# Tuning a helical minibinder against a DUF1876 protein

The starting design is a 65-residue minibinder that lays two helices across the beta strands of its target, a DUF1876 domain-containing protein from Catenulispora. All structures and effects here come from a model's prediction and assessment of the interface, not from measurement.

Target sequence: MQHVREWPIRLYFFEEDGQTQARVWLKPGATALEAVGEALCEPTDFDVPEIGDEVAAGRALVALGTKLLRSGEADVADLRGAPVHIDP

Starting binder: SEIRRLRRRLRESFLEAPDAIVERAADSMSDEEFERAMDRAEEEFRAEERAIDALEERERERERQ

The binder's first helix covers target Tyr12, Phe14, Arg23 and Trp25. Its connecting loop makes a backbone hydrogen bond to target Lys27, and its second helix meets target Pro8 and Tyr12, with salt bridges to target Arg10 and Lys27.

Each step mutates the best binder so far, called the reference, and is compared with it.

## Step 1: F14Y

Problem: Binder Phe14, in the first helix, rests against target Tyr12 and Phe14. What does tyrosine do here?

Solution: It is predicted to diminish binding and is dropped. The model cannot place this variant reliably, so a cost for burying the added hydroxyl is only a guess.

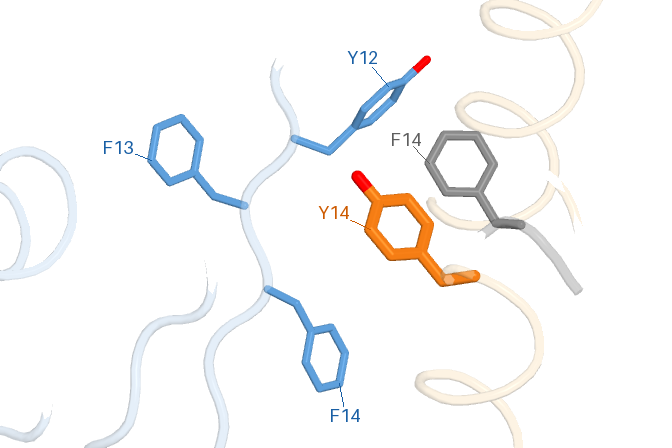
F14Y near target Tyr12 and Phe14, with the old side chain gray, the new one orange and target residues blue. Throughout, dashed lines are the polar contacts of just the one model drawn; a bond that most other predictions lack is treated as absent in the text.

## Step 2: F14L/L15Y

Problem: Binder Phe14 meets target Tyr12 and Phe14, while binder Leu15 meets target Phe14, Arg23 and Trp25. What if they become leucine and tyrosine?

Solution: The pair is predicted to diminish binding, so the reference stands. The pose is uncertain, and neither mutation can be blamed alone.

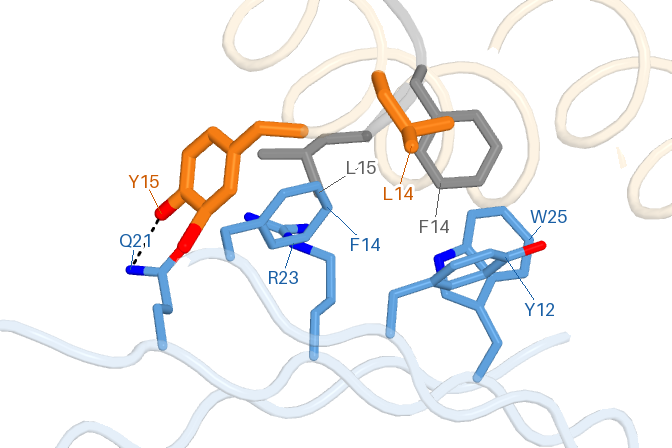
F14L/L15Y beside target Tyr12, Phe14, Arg23 and Trp25.

## Step 3: P18I/M38E

Problem: Binder Pro18, in the first helix, touches target Trp25, and binder Met38, in the second, touches target Tyr12. How do isoleucine and glutamate compare?

Solution: Together they are predicted to diminish binding and are discarded. No dependable pose emerges, though a charge may suit this aromatic surface poorly.

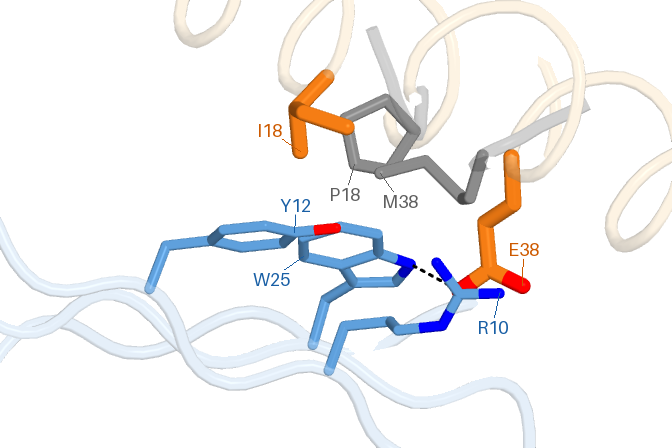
P18I/M38E with target Arg10, Tyr12 and Trp25.

## Step 4: R4W/D31W

Problem: Binder Arg4, early in the first helix, grazes target Glu16 and Asp17. Binder Asp31, in the second, contacts target Pro8 and pairs with target Lys27. What if both become tryptophan?

Solution: This is predicted to diminish binding and is not kept. The new contacts are unclear, but tryptophan cannot replace the aspartate's salt bridge, which may contribute.

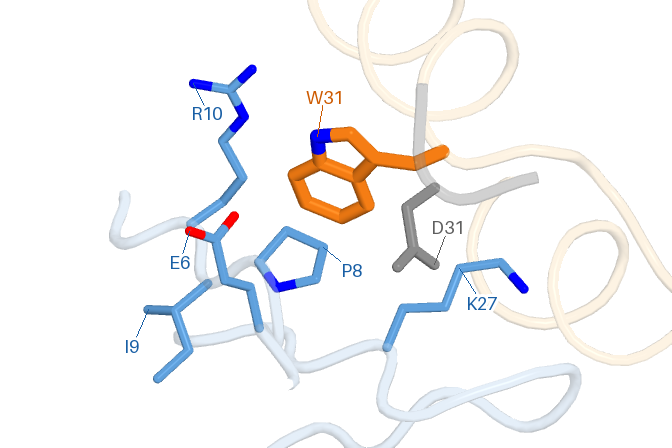
D31W among target Pro8, Arg10 and Lys27.

## Step 5: D19E/M38Q

Problem: Binder Asp19, in the first helix, lies near the like-charged target Glu34, and binder Met38 leans on target Tyr12. What follows from glutamate and glutamine?

Solution: The combination is predicted to diminish binding, leaving the reference unchanged. Without a trustworthy pose, poorer packing by the polar glutamine is just one possibility.

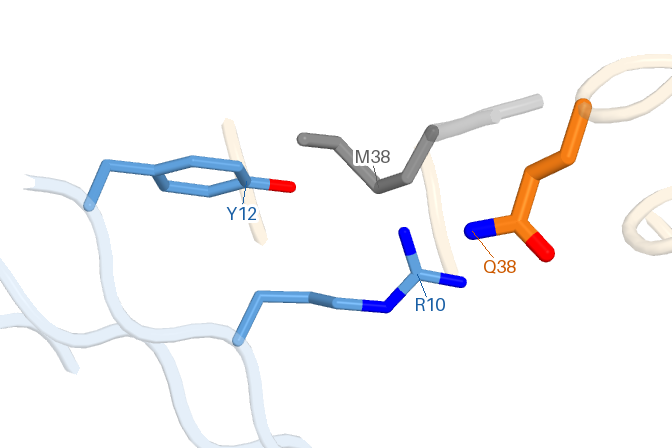
M38Q laid onto the earlier design's pose, near target Arg10 and Tyr12.

## Step 6: L15V/M38F

Problem: Binder Leu15 contacts target Phe14, Arg23 and Trp25, and binder Met38 contacts target Tyr12. What happens with a smaller valine and an aromatic phenylalanine?

Solution: The pair is predicted to boost binding and enters the reference. Binder Val15 keeps target Phe14 and Arg23 but leaves Trp25, while binder Phe38 spans target Arg10, Tyr12 and Trp25. Binder Phe34 also reaches target Trp25, binder Val22 meets target Ala32, and binder Met29 forms a backbone-to-backbone hydrogen bond with target Ala30. The helices probably sit more snugly, though the mutations' shares cannot be separated.

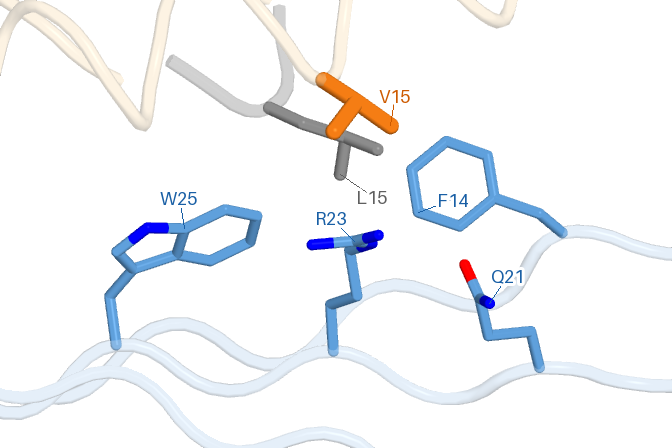
L15V beside target Phe14, Arg23 and Trp25.

## Step 7: P18G

Problem: Binder Pro18 lies against target Trp25. What does glycine, with no side chain, change?

Solution: Glycine is predicted to boost binding and is carried forward. Its backbone hydrogen-bonds to target Trp25, which binder Phe14 now touches too, and binder Arg4 gains a salt bridge to target Asp17. Removing the proline ring likely lets the tryptophan approach the helix.

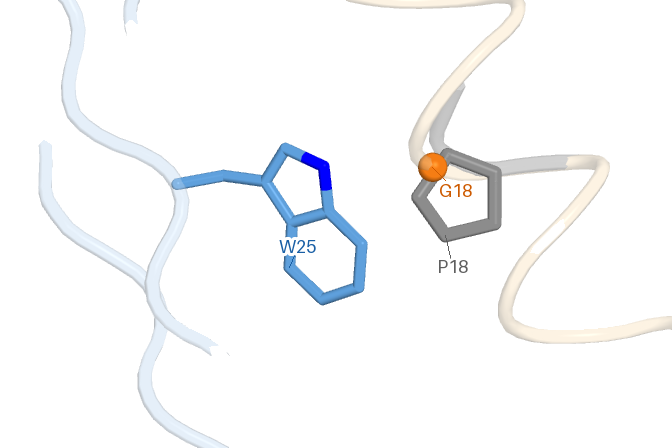
P18G next to target Trp25.

## Step 8: R4K

Problem: Binder Arg4 now pairs with target Asp17. Does switching to lysine matter?

Solution: Predicted binding stays about level, so arginine remains. Lysine makes the same salt bridge, suggesting that either positive side chain serves. Binder Asp19 also gains a hydrogen bond to target Trp25.

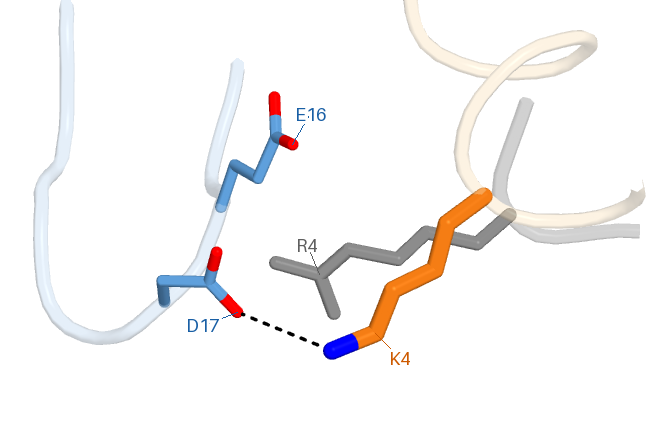
R4K near target Glu16 and Asp17.

## Step 9: R11E

Problem: Binder Arg11, in the first helix, lies along target Phe14 and Glu16, forming a salt bridge with the latter. What does glutamate's opposite charge do?

Solution: It is predicted to leave binding about the same and is not adopted. Binder Glu11 still touches target Phe14, and binder Asp19 hydrogen-bonds to target Trp25. The salt bridges from binder positions 11 and 4 both vanish, so they probably add little.

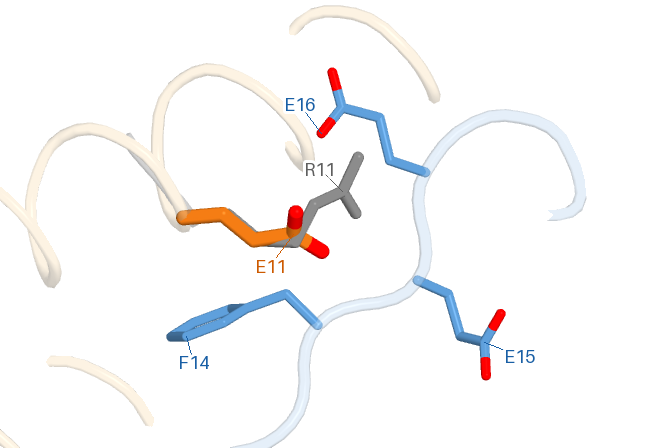
R11E with target Phe14, Glu15 and Glu16.

## Step 10: A26I/S28G

Problem: Binder Ala26, late in the first helix, has no consistent target contact, and binder Ser28, in the loop, skims target Ala30. How do isoleucine and glycine fare?

Solution: They are predicted to boost binding, and both join the reference. Binder Ile26 brushes target Ala30, Thr31 and Ala32, while binder Gly28 makes no lasting contact. Elsewhere, binder Arg8 settles against target Glu16, and binder Asp19 hydrogen-bonds to target Trp25. Glycine may ease the turn, but the light local contacts do not explain the gain.

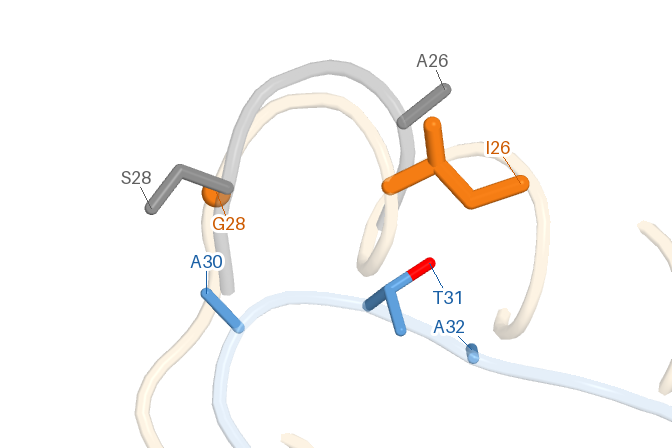
A26I/S28G beside target Ala30, Thr31 and Ala32.

## Step 11: R11K

Problem: Binder Arg11 touches target Phe14 and pairs with target Glu16. What about lysine, which keeps the charge?

Solution: Predicted binding hardly moves, and the reference holds. Binder Lys11 stays on target Phe14 and trades the salt bridge for a hydrogen bond to target Gln21, while binder Val15 loses target Phe14. These changes may offset each other or simply matter little.

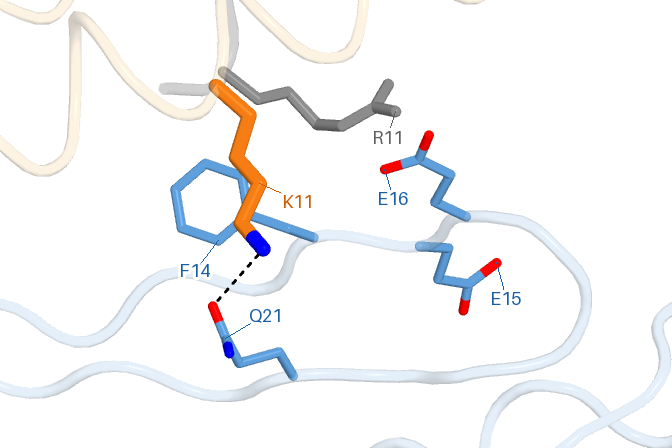
R11K near target Phe14, Glu16 and Gln21.

## Step 12: R11Q

Problem: What if binder Arg11, facing target Phe14 and Glu16, becomes a neutral glutamine?

Solution: Binding is predicted to be roughly unchanged, so arginine stays. Binder Gln11 touches target Phe14 and hydrogen-bonds to the backbone of target Glu15. Every residue tried here keeps that ring contact, which may count for more than charge.

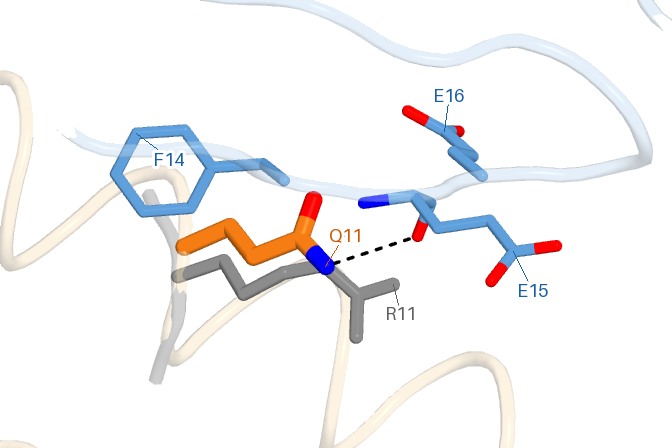
R11Q alongside target Phe14, Glu15 and Glu16.

## Step 13: V15Q/G18S

Problem: Binder Val15 sits against target Phe14 and Arg23, and the backbone of binder Gly18 hydrogen-bonds to target Trp25. What do polar glutamine and serine bring?

Solution: They are predicted to diminish binding sharply and are dropped. Binder Gln15 exchanges packing for hydrogen bonds to target Arg23 and Glu34. Binder Ser18 touches target Trp25, but the hydrogen bonds from binder positions 18 and 19 disappear, as does binder Arg8's hold on target Glu16. The new polar contacts apparently cannot repay the lost fit.

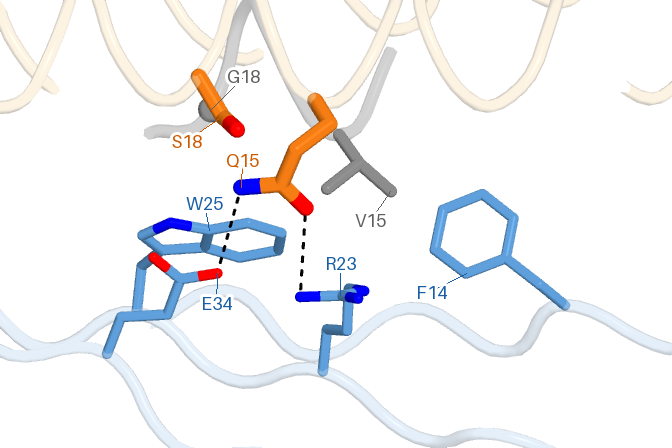
V15Q/G18S with target Phe14, Arg23, Trp25 and Glu34.

## Step 14: V15Y/D19N

Problem: Binder Val15 contacts target Phe14 and Arg23, while binder Asp19 hydrogen-bonds to target Trp25 near target Glu34. What if they become tyrosine and asparagine?

Solution: The pair is predicted to diminish binding and is set aside. Binder Tyr15 keeps both contacts and hydrogen-bonds to target Gln21, and binder Phe45 reaches target Phe14. However, binder Asn19 only grazes target Trp25 and Glu34, and binder Arg8 loses its packing against target Glu16. These losses may outweigh the added contacts and the relief of charge repulsion.

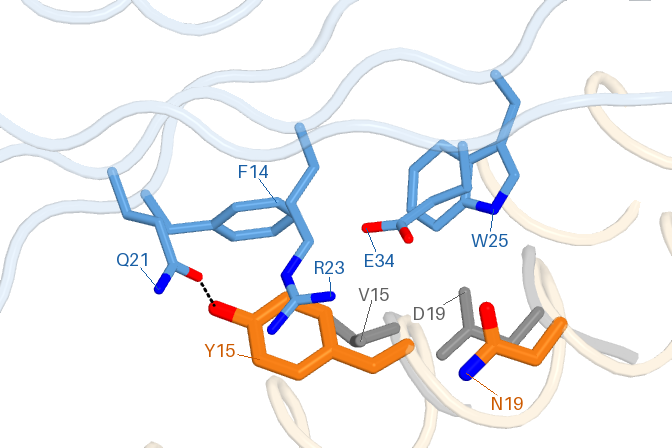
V15Y/D19N among target Phe14, Gln21, Arg23, Trp25 and Glu34.

## Step 15: F34L

Problem: Binder Phe34, in the second helix, nestles among target Pro8, Trp25 and Lys27. How does leucine compare?

Solution: Leucine is predicted to diminish binding greatly, so phenylalanine stays. Binder Leu34 retains target Pro8 and Lys27 but misses Trp25. Binder Gly18 loses its hydrogen bond, and binder Arg8 and Val15 lose some packing, although binder Ala25 and Ile26 gain contacts with the target's loop. The aromatic ring likely helps seat the binder around target Trp25.

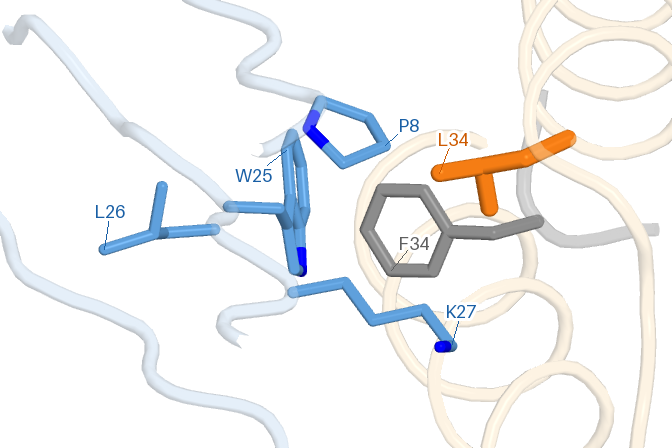
F34L beside target Pro8, Trp25 and Lys27.

## Step 16: R8F/F38L

Problem: Binder Arg8, in the first helix, forms a salt bridge with target Glu16, and binder Phe38 covers target Arg10, Tyr12 and Trp25. What results from phenylalanine and leucine, respectively?

Solution: This pair is predicted to diminish binding steeply and is not retained. Binder Phe8 finds no stable partner, and binder Leu38 reaches only target Arg10. Binder Gly18 loses its bond to target Trp25, and binder Glu35 its salt bridge to target Arg10. Lost aromatic packing and lost charge pairing could both contribute.

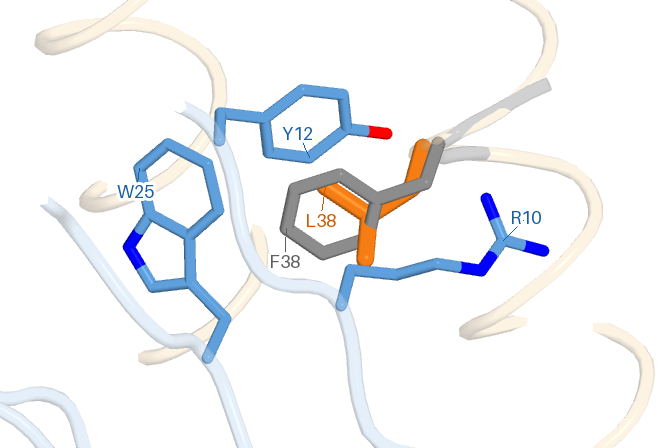
F38L near target Arg10, Tyr12 and Trp25.

## Step 17: F34I

Problem: Binder Phe34 contacts target Pro8, Trp25 and Lys27. What does beta-branched isoleucine do there?

Solution: It is predicted to diminish binding markedly, and the reference stands. Binder Ile34 keeps only target Lys27, which binder Ala25 now also meets. Binder Gly18 and Met29 lose their backbone hydrogen bonds to target Trp25 and Lys27, respectively. As with leucine, being hydrophobic seems insufficient without the ring's reach.

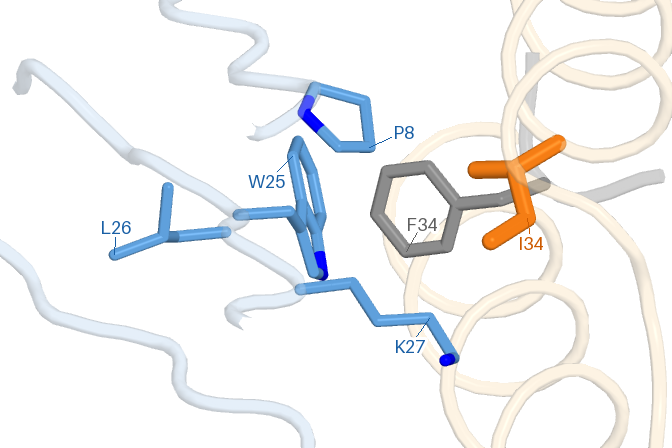
F34I with target Pro8, Trp25 and Lys27.

## The final design

The best design carries L15V/P18G/A26I/S28G/M38F. Together these mutations are predicted to boost binding greatly over the start, and the interface is modelled with confidence.

Final binder: SEIRRLRRRLRESFVEAGDAIVERAIDGMSDEEFERAFDRAEEEFRAEERAIDALEERERERERQ

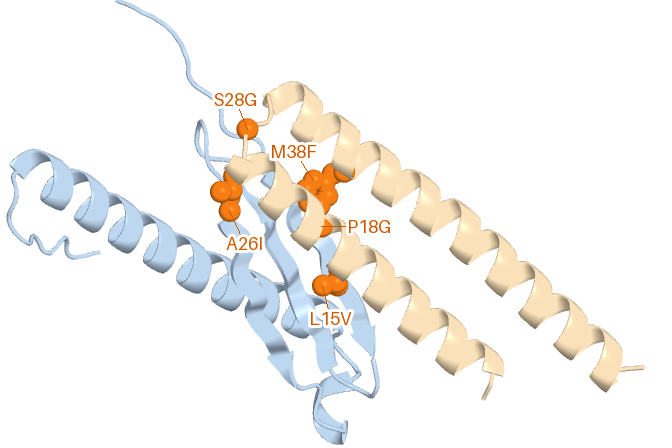
The whole final complex, with the target pale blue, the binder pale orange and side chains that differ from the start as orange spheres.

## What this target wants from a binder

The predictions favor close packing over target Tyr12, Phe14 and especially Trp25. Binder phenylalanines 14, 34 and 38 all reach that tryptophan, while glycine at binder position 18 leaves room for a backbone hydrogen bond to it. Single mutations support binder Phe14, Gly18 and Phe34. Support for binder Phe38, the small hydrophobic Val15, and Ile26 with Gly28 comes only from pairs.

Around this core, the favored design pairs binder Arg8 with target Glu16, binder Asp31 with target Lys27, and binder Glu35 and Asp39 with target Arg10, though none of these is tested alone. Binder position 11 accepts long polar side chains of either charge or none, and position 4 accepts lysine or arginine.

The predictions argue against tyrosine at binder position 14, proline at 18, and leucine or isoleucine at 34. More tentatively, they disfavor glutamine or tyrosine at 15, other side chains at 18, and nonaromatic residues at 38. Above all, they favor preserving the fit around target Trp25 over adding contacts elsewhere.